The target was a bacterial DUF7793 domain-containing protein.

Target sequence: MKKLMEETSTQKLYWDEENEIVWGELVFEIQTLEKAIENIDAQERIRDALGKEMTRVLIDMREMKSITREAREYYANQRTCSIQRATALLVKSKVTKVMANFFMGLNKPITPTRMFVEPEEAIQWLTEFSNA

Starting minibinder sequence: MTKAEQAREILKELGVDVDPEKKQKLVNQLYERAKQIDDPVDAELIAQMGTMIAYHDMEEVYSFLEYLEKNYPDYLEIFLKVIKEIREEN

Predicted complex (target, then binder):
């Protein structure tokens, strides 16, 4: 069971108490820099409300159509990586996963980041990282 | 010659590095070919290769071909087959 913690113009963010992960659902078709900043601000507020230094994050981006280069860079920057212990990203298809993983390598975040089609595999992977 | 190198050379022969009209022609041919492919994964791959060629630097595209050769060689084979067919049609 997940509890809704924050809602931005492009994302609903939940705390999944059973798995101890922050669960984000992206609902906006195009992720721009302004939207990325809003989303990271919300993640930071949730981290602070939970009393943690970092959180394990699962982002469901299956409804996202595109992301600008500036937003990609923002999600990989020092601030974003300082609040995320590990990030699992849900995508719709294996082809999208393949291409997204390539582009992730071009903007290599320090935070362990990996893409999945199946939610249960993403959750299992996140449990490999310690809670902070 | 590796398969990624073969694909790069075909793209260069098709003029995509230097001629925006030839790049757009290839992109359109890839989208049309994707509509004709029965396997939905193959069709999606070909359409997304067209989009990548349309919106990304060709150096990123060539790097992606090397990435496919190392990690997803079946995908590279499908793309290589399609651009070989396009070259024969041009």
């Amino acid at each position: 069971m997940k509890k809704l913690m924050e809602e931005t113009s492009t994302q609903k963010l939940y705390w999944d108490e059973e798995n101890e992960i922050v669960w984000g659902e992206l609902v906006f078709e195009i992720q721009t820099l302004e939207k990325a900043i809003e989303n990271i601000d919300a993640q930071e507020r949730i981290r602070d409300a939970l009393g943690k230094e970092m959180t394990r994050v699962l982002i469901d981006m299956r409804e996202m159509k595109s992301i600008t280069r500036e937003a990609r860079e923002y999600y990989a920057n020092q601030r974003t990586c300082s609040i995320q212990r590990a990030t699992a990203l849900l995508v719709k298809s294996k082809v999208t996963k393949v291409m997204a993983n390539f582009f992730m390598g071009l903007n290599k975040p320090i935070t362990p980041t990996r893409m999945f089609v199946e939610p249960e595999e993403a959750i299992q992977w996140l449990t490999e990282f310690s809670n902070a | 010659m590796t398969k990624a190198e073969q694909a790069r050379e075909i793209l260069k022969e098709l003029g995509v590095d230097v001629d925006p009209e030839k790049k757009q022609k290839l992109v359109n041919q890839l989208y049309e070919r994707a509509k004709q492919i029965d396997d939905p994964v193959d069709a999606e791959l070909i359409a997304q290769m067209g989009t990548m060629i349309a919106y990304h630097d060709m150096e990123e595209v060539y790097s992606f071909l090397e990435y496919l050769e190392k990690n997803y060689p079946d995908y590279l084979e499908i793309f290589l087959k399609v651009i070989k067919e396009i070259r024969e049609e041009n």

The structures and binding outcomes described here were all predicted by computation, with no affinity measurements to support them.

The mutant V41T+S63P+F64W was expected to be a much weaker binder than the starting design. In the unmutated binder, Val41 grazed target Val95, Ser63 lay against target Phe102, and Phe64 packed on target Val98, Met99 and Phe102. The mutant could not be placed reliably. Proline may have distorted helix 4, or tryptophan may have crowded the hydrophobic patch.

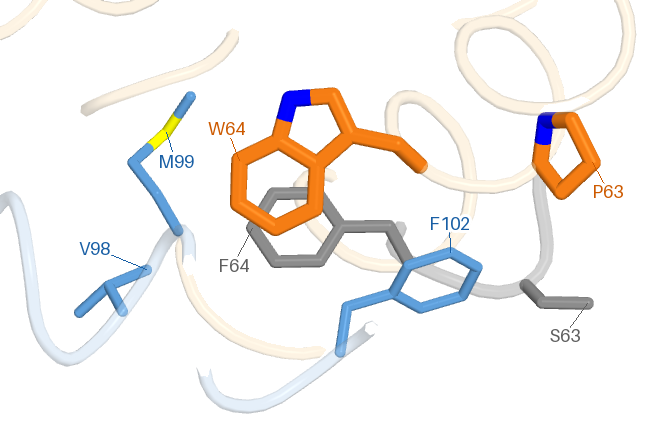
F64W and S63P are shown near target Val98, Met99 and Phe102, with old side chains in gray, new ones in orange and target residues in blue. The close-ups each come from a single predicted structure, whose polar contacts are dashed; some don't hold up in repeat predictions, and the text doesn't count them.

E44L+S63M was expected to bind more weakly than the starting design, and its bound position was uncertain. Binder Glu44, in helix 3, had hydrogen-bonded to target Ser93 and packed on Val95. A leucine side chain cannot form that bond, a plausible cost, although the methionine introduced beside target Phe102 could also have contributed.

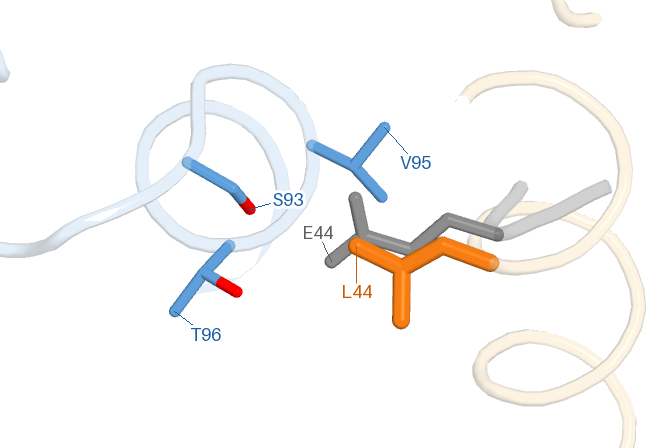
E44L is shown with target Ser93, Val95 and Thr96.

L68R alone was expected to make a much weaker binder, and no dependable complex was obtained. Binder Leu68, in helix 4, had only brushed target Val98, so lost contact explained little. A charged side chain may have been poorly accommodated near this nonpolar surface, or may have disturbed the binder's own packing.

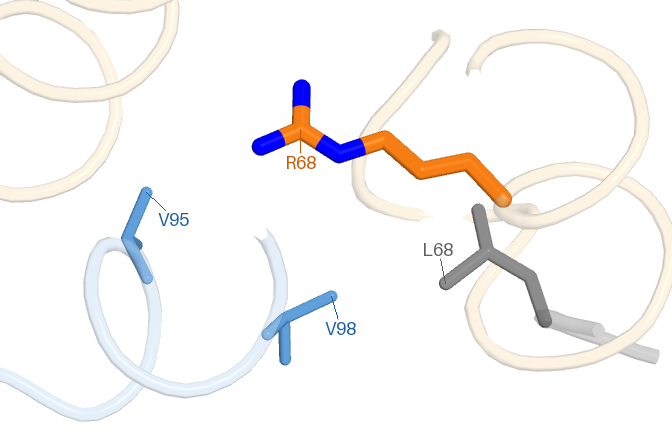
L68R is shown with target Val95 and Val98.

Much weaker binding was also predicted for E44V+L45W+F64V, which had no reliable binding mode. It removed the binder's hydrogen-bonding group at target Ser93, enlarged the Leu45 side chain that rested on target Val95, and shrank the one covering target Val98, Met99 and Phe102. Any of these could have spoiled the fit.

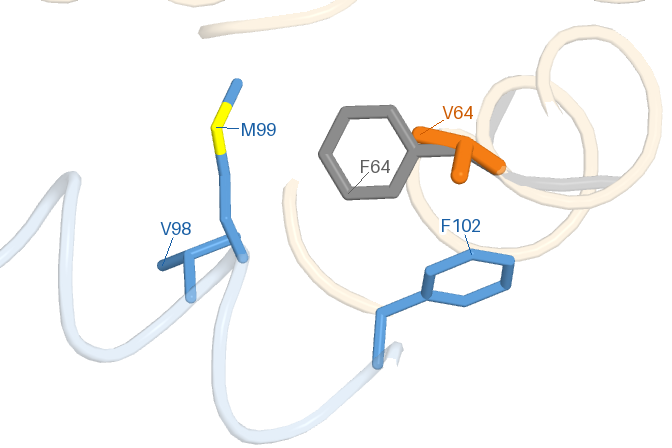
F64V, laid onto the earlier design's pose, is shown with target Val98, Met99 and Phe102.

The E44D mutant was expected to be a much stronger binder and became the best design so far. Like the glutamate, binder Asp44 hydrogen-bonded to target Ser93 and packed on Val95. The differences lay elsewhere: binder Tyr55 and His56 now met target Ser66, and binder Glu60 formed a salt bridge with target Arg72, while binder Tyr67 lost its hydrogen bond to the backbone of target Val98. The shorter side chain may have let the binder settle differently while keeping its polar anchor.

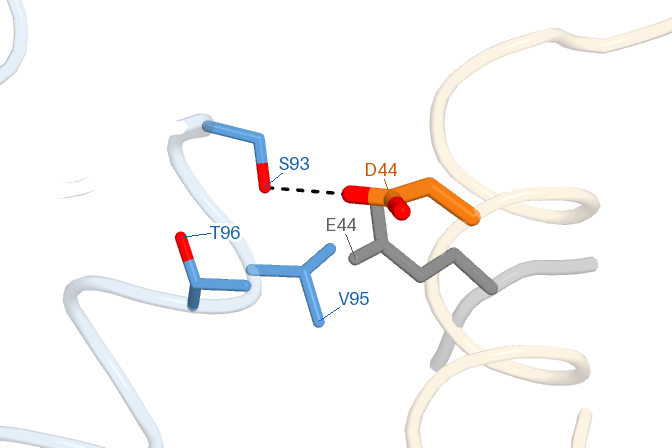
E44D is shown with target Ser93, Val95 and Thr96.

Added to the E44D design, E60F+L68K was expected to give a much weaker binder. Its placement on the target was unresolved. Binder Glu60 had packed on target Phe103 and paired with Arg72, and phenylalanine could not replace that charge. Lys68 also put a positive charge where arginine had fared poorly, so either mutation could have been responsible.

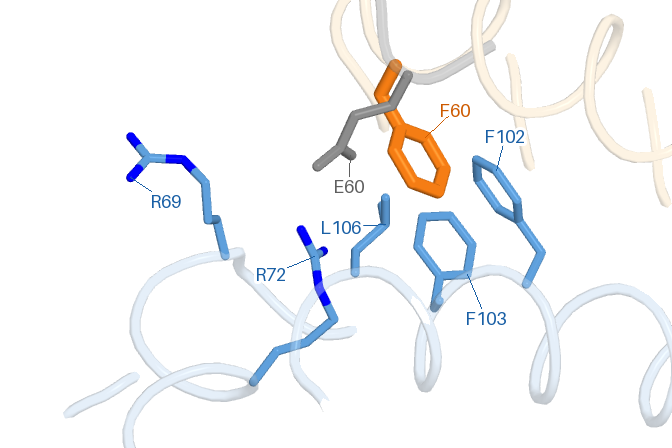
E60F, laid onto the earlier design's pose, is shown with target Arg69, Arg72, Phe102, Phe103 and Leu106.

E21K+D57P was predicted to bind far more weakly than the best design so far. Neither binder position, 21 in helix 2 or 57 in the loop between helices 3 and 4, touched the target consistently before or after mutation. The contacts therefore offered no explanation.

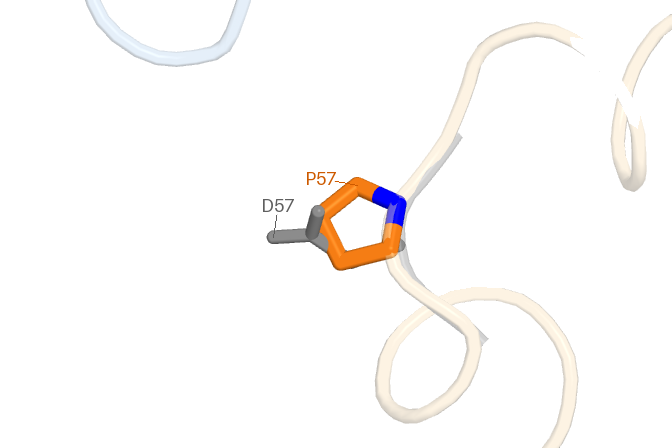
D57P is shown with no target residue close enough to be drawn.

V41E+D57P was likewise expected to be a much weaker binder. Binder Glu41 only skimmed target Lys94 and Val95, much as valine had skimmed Val95, and Pro57 again made no lasting contact. Binder Gln48 gained a hydrogen bond to target Thr96, but binder Tyr55 and His56 lost their packing on target Ser66. Proline may have reshaped the loop unfavorably in this sequence context.

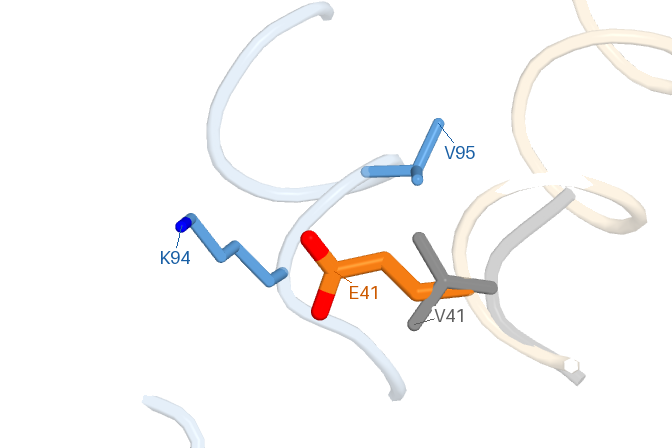
V41E is shown with target Lys94 and Val95.

For V41E+H56Q, predicted binding was about the same as for the best design so far, and the mutations were not kept. Binder Glu41 now formed a salt bridge with target Lys94. Binder His56 had packed on target Ser66 and Phe103, whereas Gln56 kept the Phe103 contact and hydrogen-bonded to Ser66, Arg72 and the backbone of Ile67. Binder Gln48 also bonded to target Ser93 and Thr96, and binder Glu60 paired with target Arg69. These polar additions brought no net benefit, perhaps because they displaced equally good interactions with water.

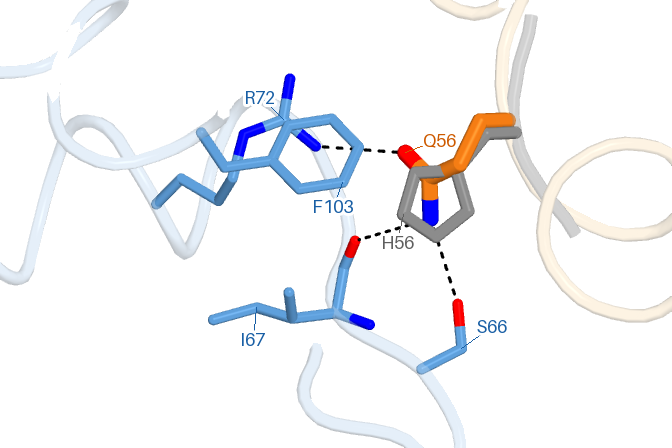
H56Q is shown with target Ser66, Ile67, Arg72 and Phe103.

The mutant L45I+F64N was expected to be a far weaker binder, with no trustworthy bound structure. Asparagine put a small polar group where binder Phe64 had covered target Val98, Met99 and Phe102, which seemed the likelier cause. The branched isoleucine could also have fitted target Val95 less well than binder Leu45 had.

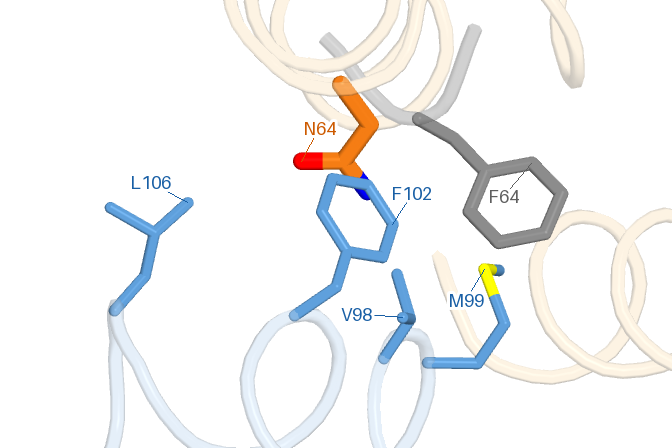
F64N is shown with target Val98, Met99, Phe102 and Leu106.

H56Q+D57P+E59D was expected to be a stronger binder and replaced E44D alone as the best design so far, with Asp44 retained. Binder Gln56 again hydrogen-bonded to target Ser66, Arg72 and the Ile67 backbone while packing on Phe103. Binder positions 57 and 59, previously without stable contacts, both engaged target Arg69, Pro57 by packing and Asp59 through a salt bridge. Binder Glu60 also paired with Arg69 and reached target Leu106. Neither H56Q nor D57P had been part of an improvement before, suggesting that the benefit depended on Asp59 or on the combination.

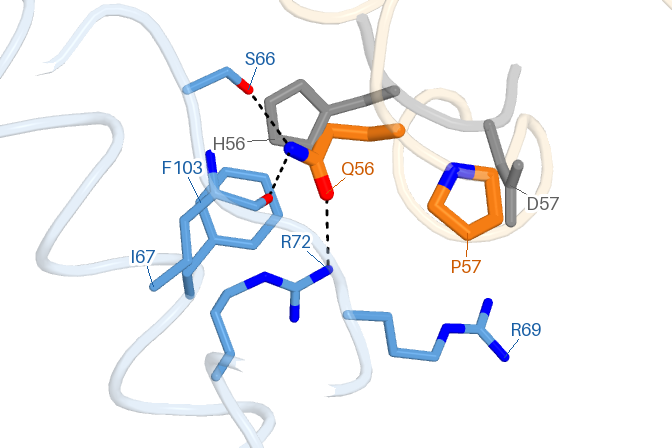
H56Q and D57P are shown with target Ser66, Ile67, Arg69, Arg72 and Phe103.

With A54K+S63R added, the design was expected to be a stronger binder still, and it became the best design so far. Binder Lys54, like the alanine before it, had no persistent target contact. Binder Arg63 packed on target Phe102 as serine had, and binder Gln48 gained packing on target Thr96. Arginine's long side chain can lie favorably along an aromatic ring, but the gain could not be assigned to either mutation.

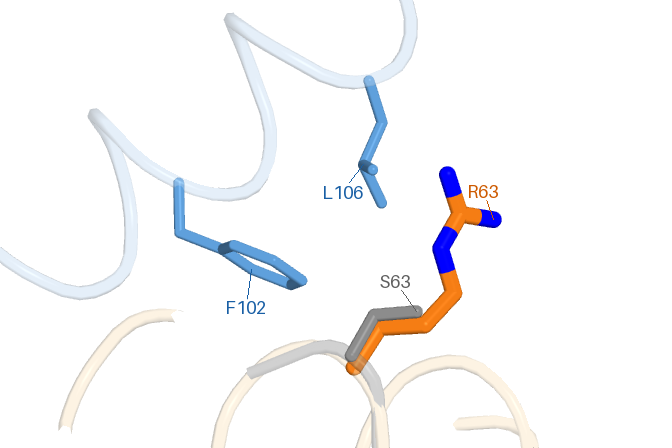
S63R is shown with target Phe102 and Leu106.

D59S was expected to yield a weaker binder than that design. Binder Ser59 no longer engaged the target, so the salt bridge to target Arg69 was gone. Binder Pro57 also lost its packing on Arg69, and binder Glu60 its packing on target Phe103. This single mutation suggested that the aspartate helped hold the arginine against the binder's loop.

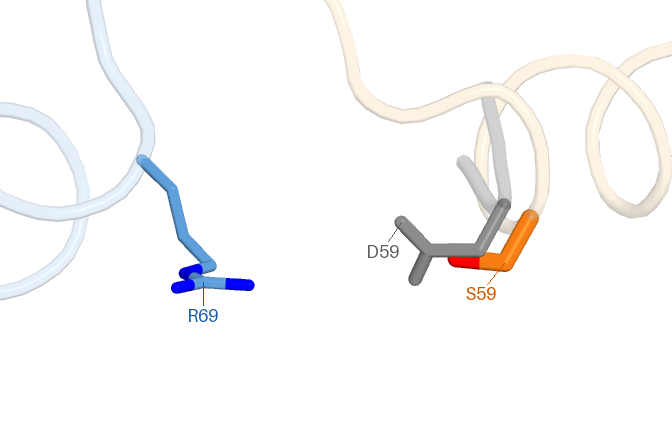
D59S is shown with target Arg69.

A much weaker binder was expected from Y55L. Binder Tyr55, at the end of helix 3, had spanned target Ile30, Lys65 and Ser66, whereas leucine reached only Ser66. The salt bridge from binder Asp59 to target Arg69 and the packing of binder Glu60 on target Phe103 also disappeared, while binder Gln48 exchanged packing for a hydrogen bond at target Thr96. Tyrosine's reach and broad ring appeared to matter more than hydrophobicity alone.

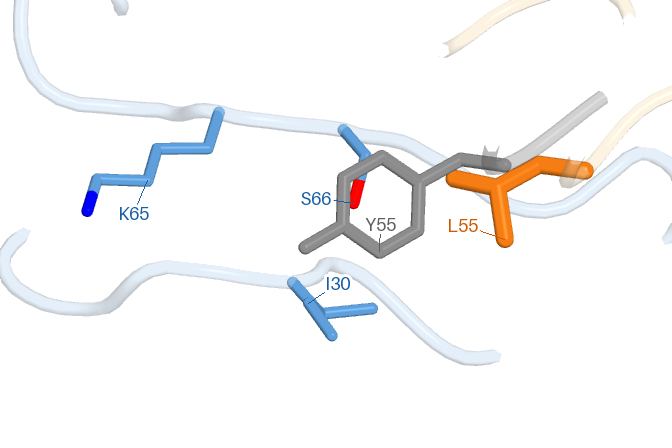
Y55L is shown with target Ile30, Lys65 and Ser66.

E60L was also expected to bind much more weakly. Binder Glu60 had formed salt bridges with target Arg69 and Arg72 while packing on Arg69, Phe103 and Leu106. Leucine packed on target Phe102 and Phe103 but could not pair with the arginines. Binder Gln56 lost its bond to Arg72, and binder Pro57 and Asp59 lost hold of Arg69. A new contact between binder Thr51 and target Lys65 did not compensate. The Glu60 carboxylate probably organized this whole polar network.

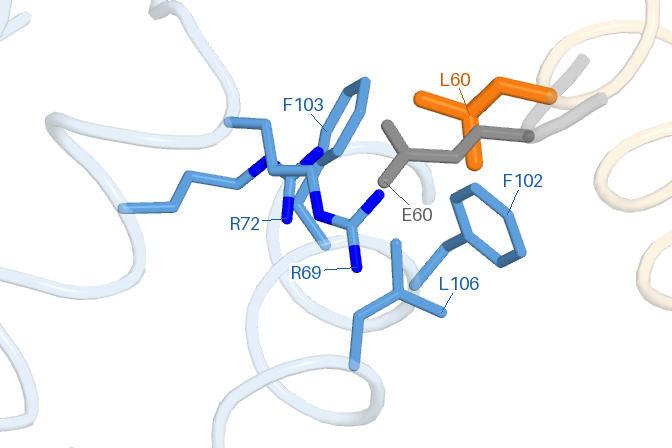
E60L is shown with target Arg69, Arg72, Phe102, Phe103 and Leu106.

For P57K+Y75I, the prediction was a much weaker binder. Binder Pro57 had rested on target Arg69, and binder Tyr75, in helix 5, on target Val95 and Val98. Neither replacement maintained contact, and binder Gln48 lost its packing on target Thr96. Lysine may have been repelled by the arginine, and isoleucine may have been too short to reach the valines.

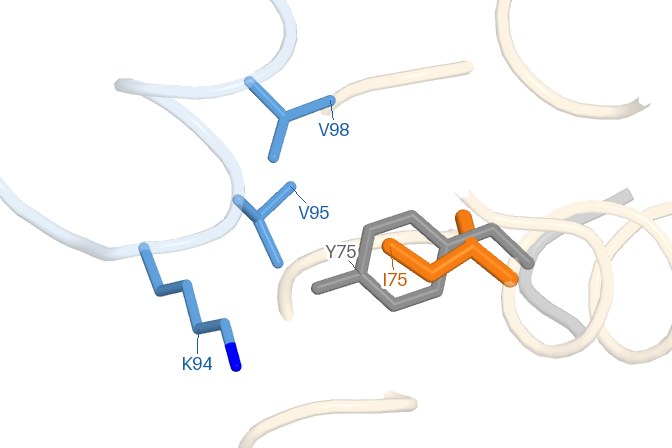
Y75I is shown with target Lys94, Val95 and Val98.

The T51D+Y55K mutant was expected to be a far weaker binder than the best design so far. Binder Thr51 had lightly touched target Lys65, but Asp51 formed no stable pair with it. Binder Lys55 kept only the contact with target Ser66, as leucine had, and binder Glu60 left target Phe103. Hydrogen bonds from binder Gln48 to target Thr96 and from binder Tyr67 to the target Val98 backbone did not offset this. Losing the tyrosine was again a plausible cause.

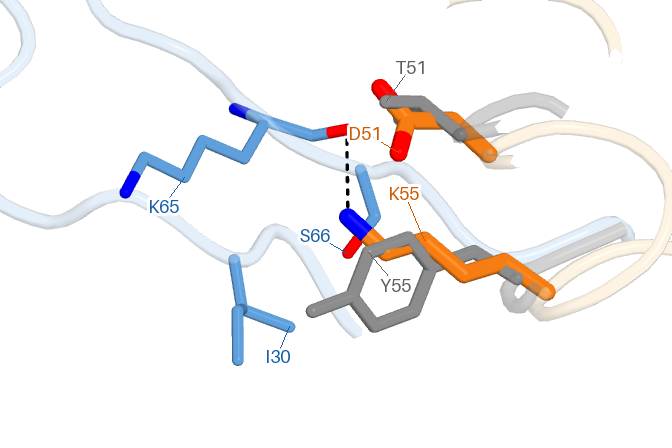
T51D and Y55K are shown with target Ile30, Lys65 and Ser66.

V41I+R63Q left predicted binding essentially unchanged and was not adopted. Binder Ile41 only grazed target Lys94 and Val95, and binder Gln63 packed on target Phe102 as arginine had, although binder Glu60 lost contact with target Phe103. A positive charge at binder position 63 thus appeared dispensable.

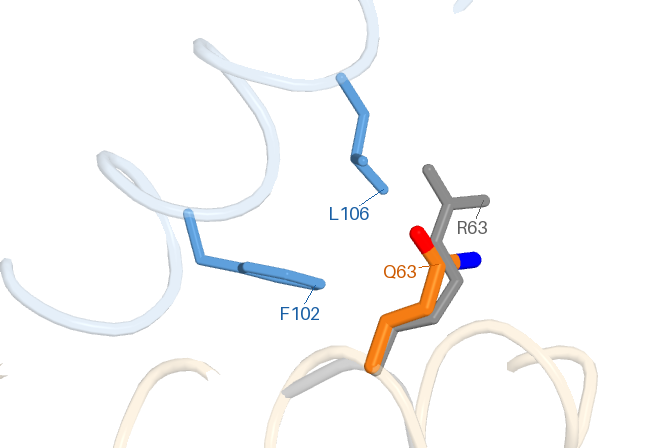
R63Q is shown with target Phe102 and Leu106.

The best design overall carried E44D+A54K+H56Q+D57P+E59D+S63R. It was expected to be a much stronger binder than the starting design, and its interface was modelled with confidence.

Final sequence: MTKAEQAREILKELGVDVDPEKKQKLVNQLYERAKQIDDPVDADLIAQMGTMIKYQPMDEVYRFLEYLEKNYPDYLEIFLKVIKEIREEN

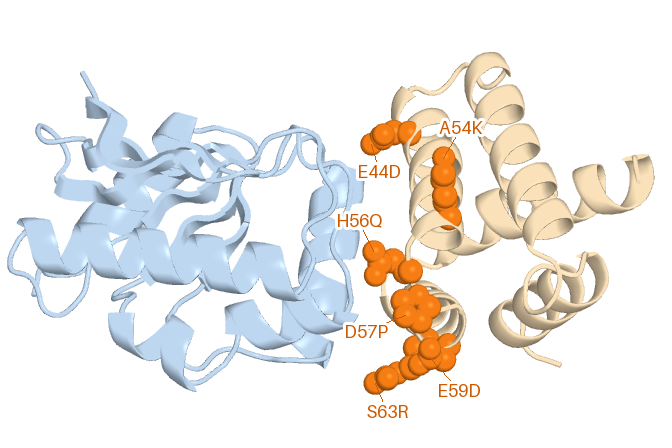
The whole final complex is shown with the target in pale blue, the binder in pale orange and the side chains that differ from the start as orange spheres.

The predictions favored a binder that covered the target's hydrophobic helical face, formed by Val95, Val98, Met99, Phe102 and Phe103. Binder Leu45, Gln48, Met49, Met52, Phe64, Tyr67, Tyr72 and Tyr75 supplied this cover, although none was mutated on its own. At one edge, binder position 44 did best with a short acidic side chain bonded to target Ser93. At the other, target Arg69 and Arg72 called for the binder's acidic Asp59 and Glu60, accompanied by a hydrogen-bonding Gln56 and by Pro57, which appeared in an improved design only together with Gln56 and Asp59. Binder position 55 favored tyrosine, which reached across target Ile30, Lys65 and Ser66. Position 63 accepted arginine or glutamine against target Phe102, and position 41 offered no evident gain.

Single mutations argued most directly against removing the binder's negative charge at 59 or 60, shortening Tyr55 to leucine, or replacing Leu68 with arginine. Combined mutations also cautioned against nonpolar residues at binder position 44, proline within helix 4, lysine at 57, and replacement of Phe64 or Tyr75. Overall, the predictions favored preserving the hydrophobic cover and matching the target's arginines with acidic side chains, while extra polar contacts alone did not assure stronger predicted binding.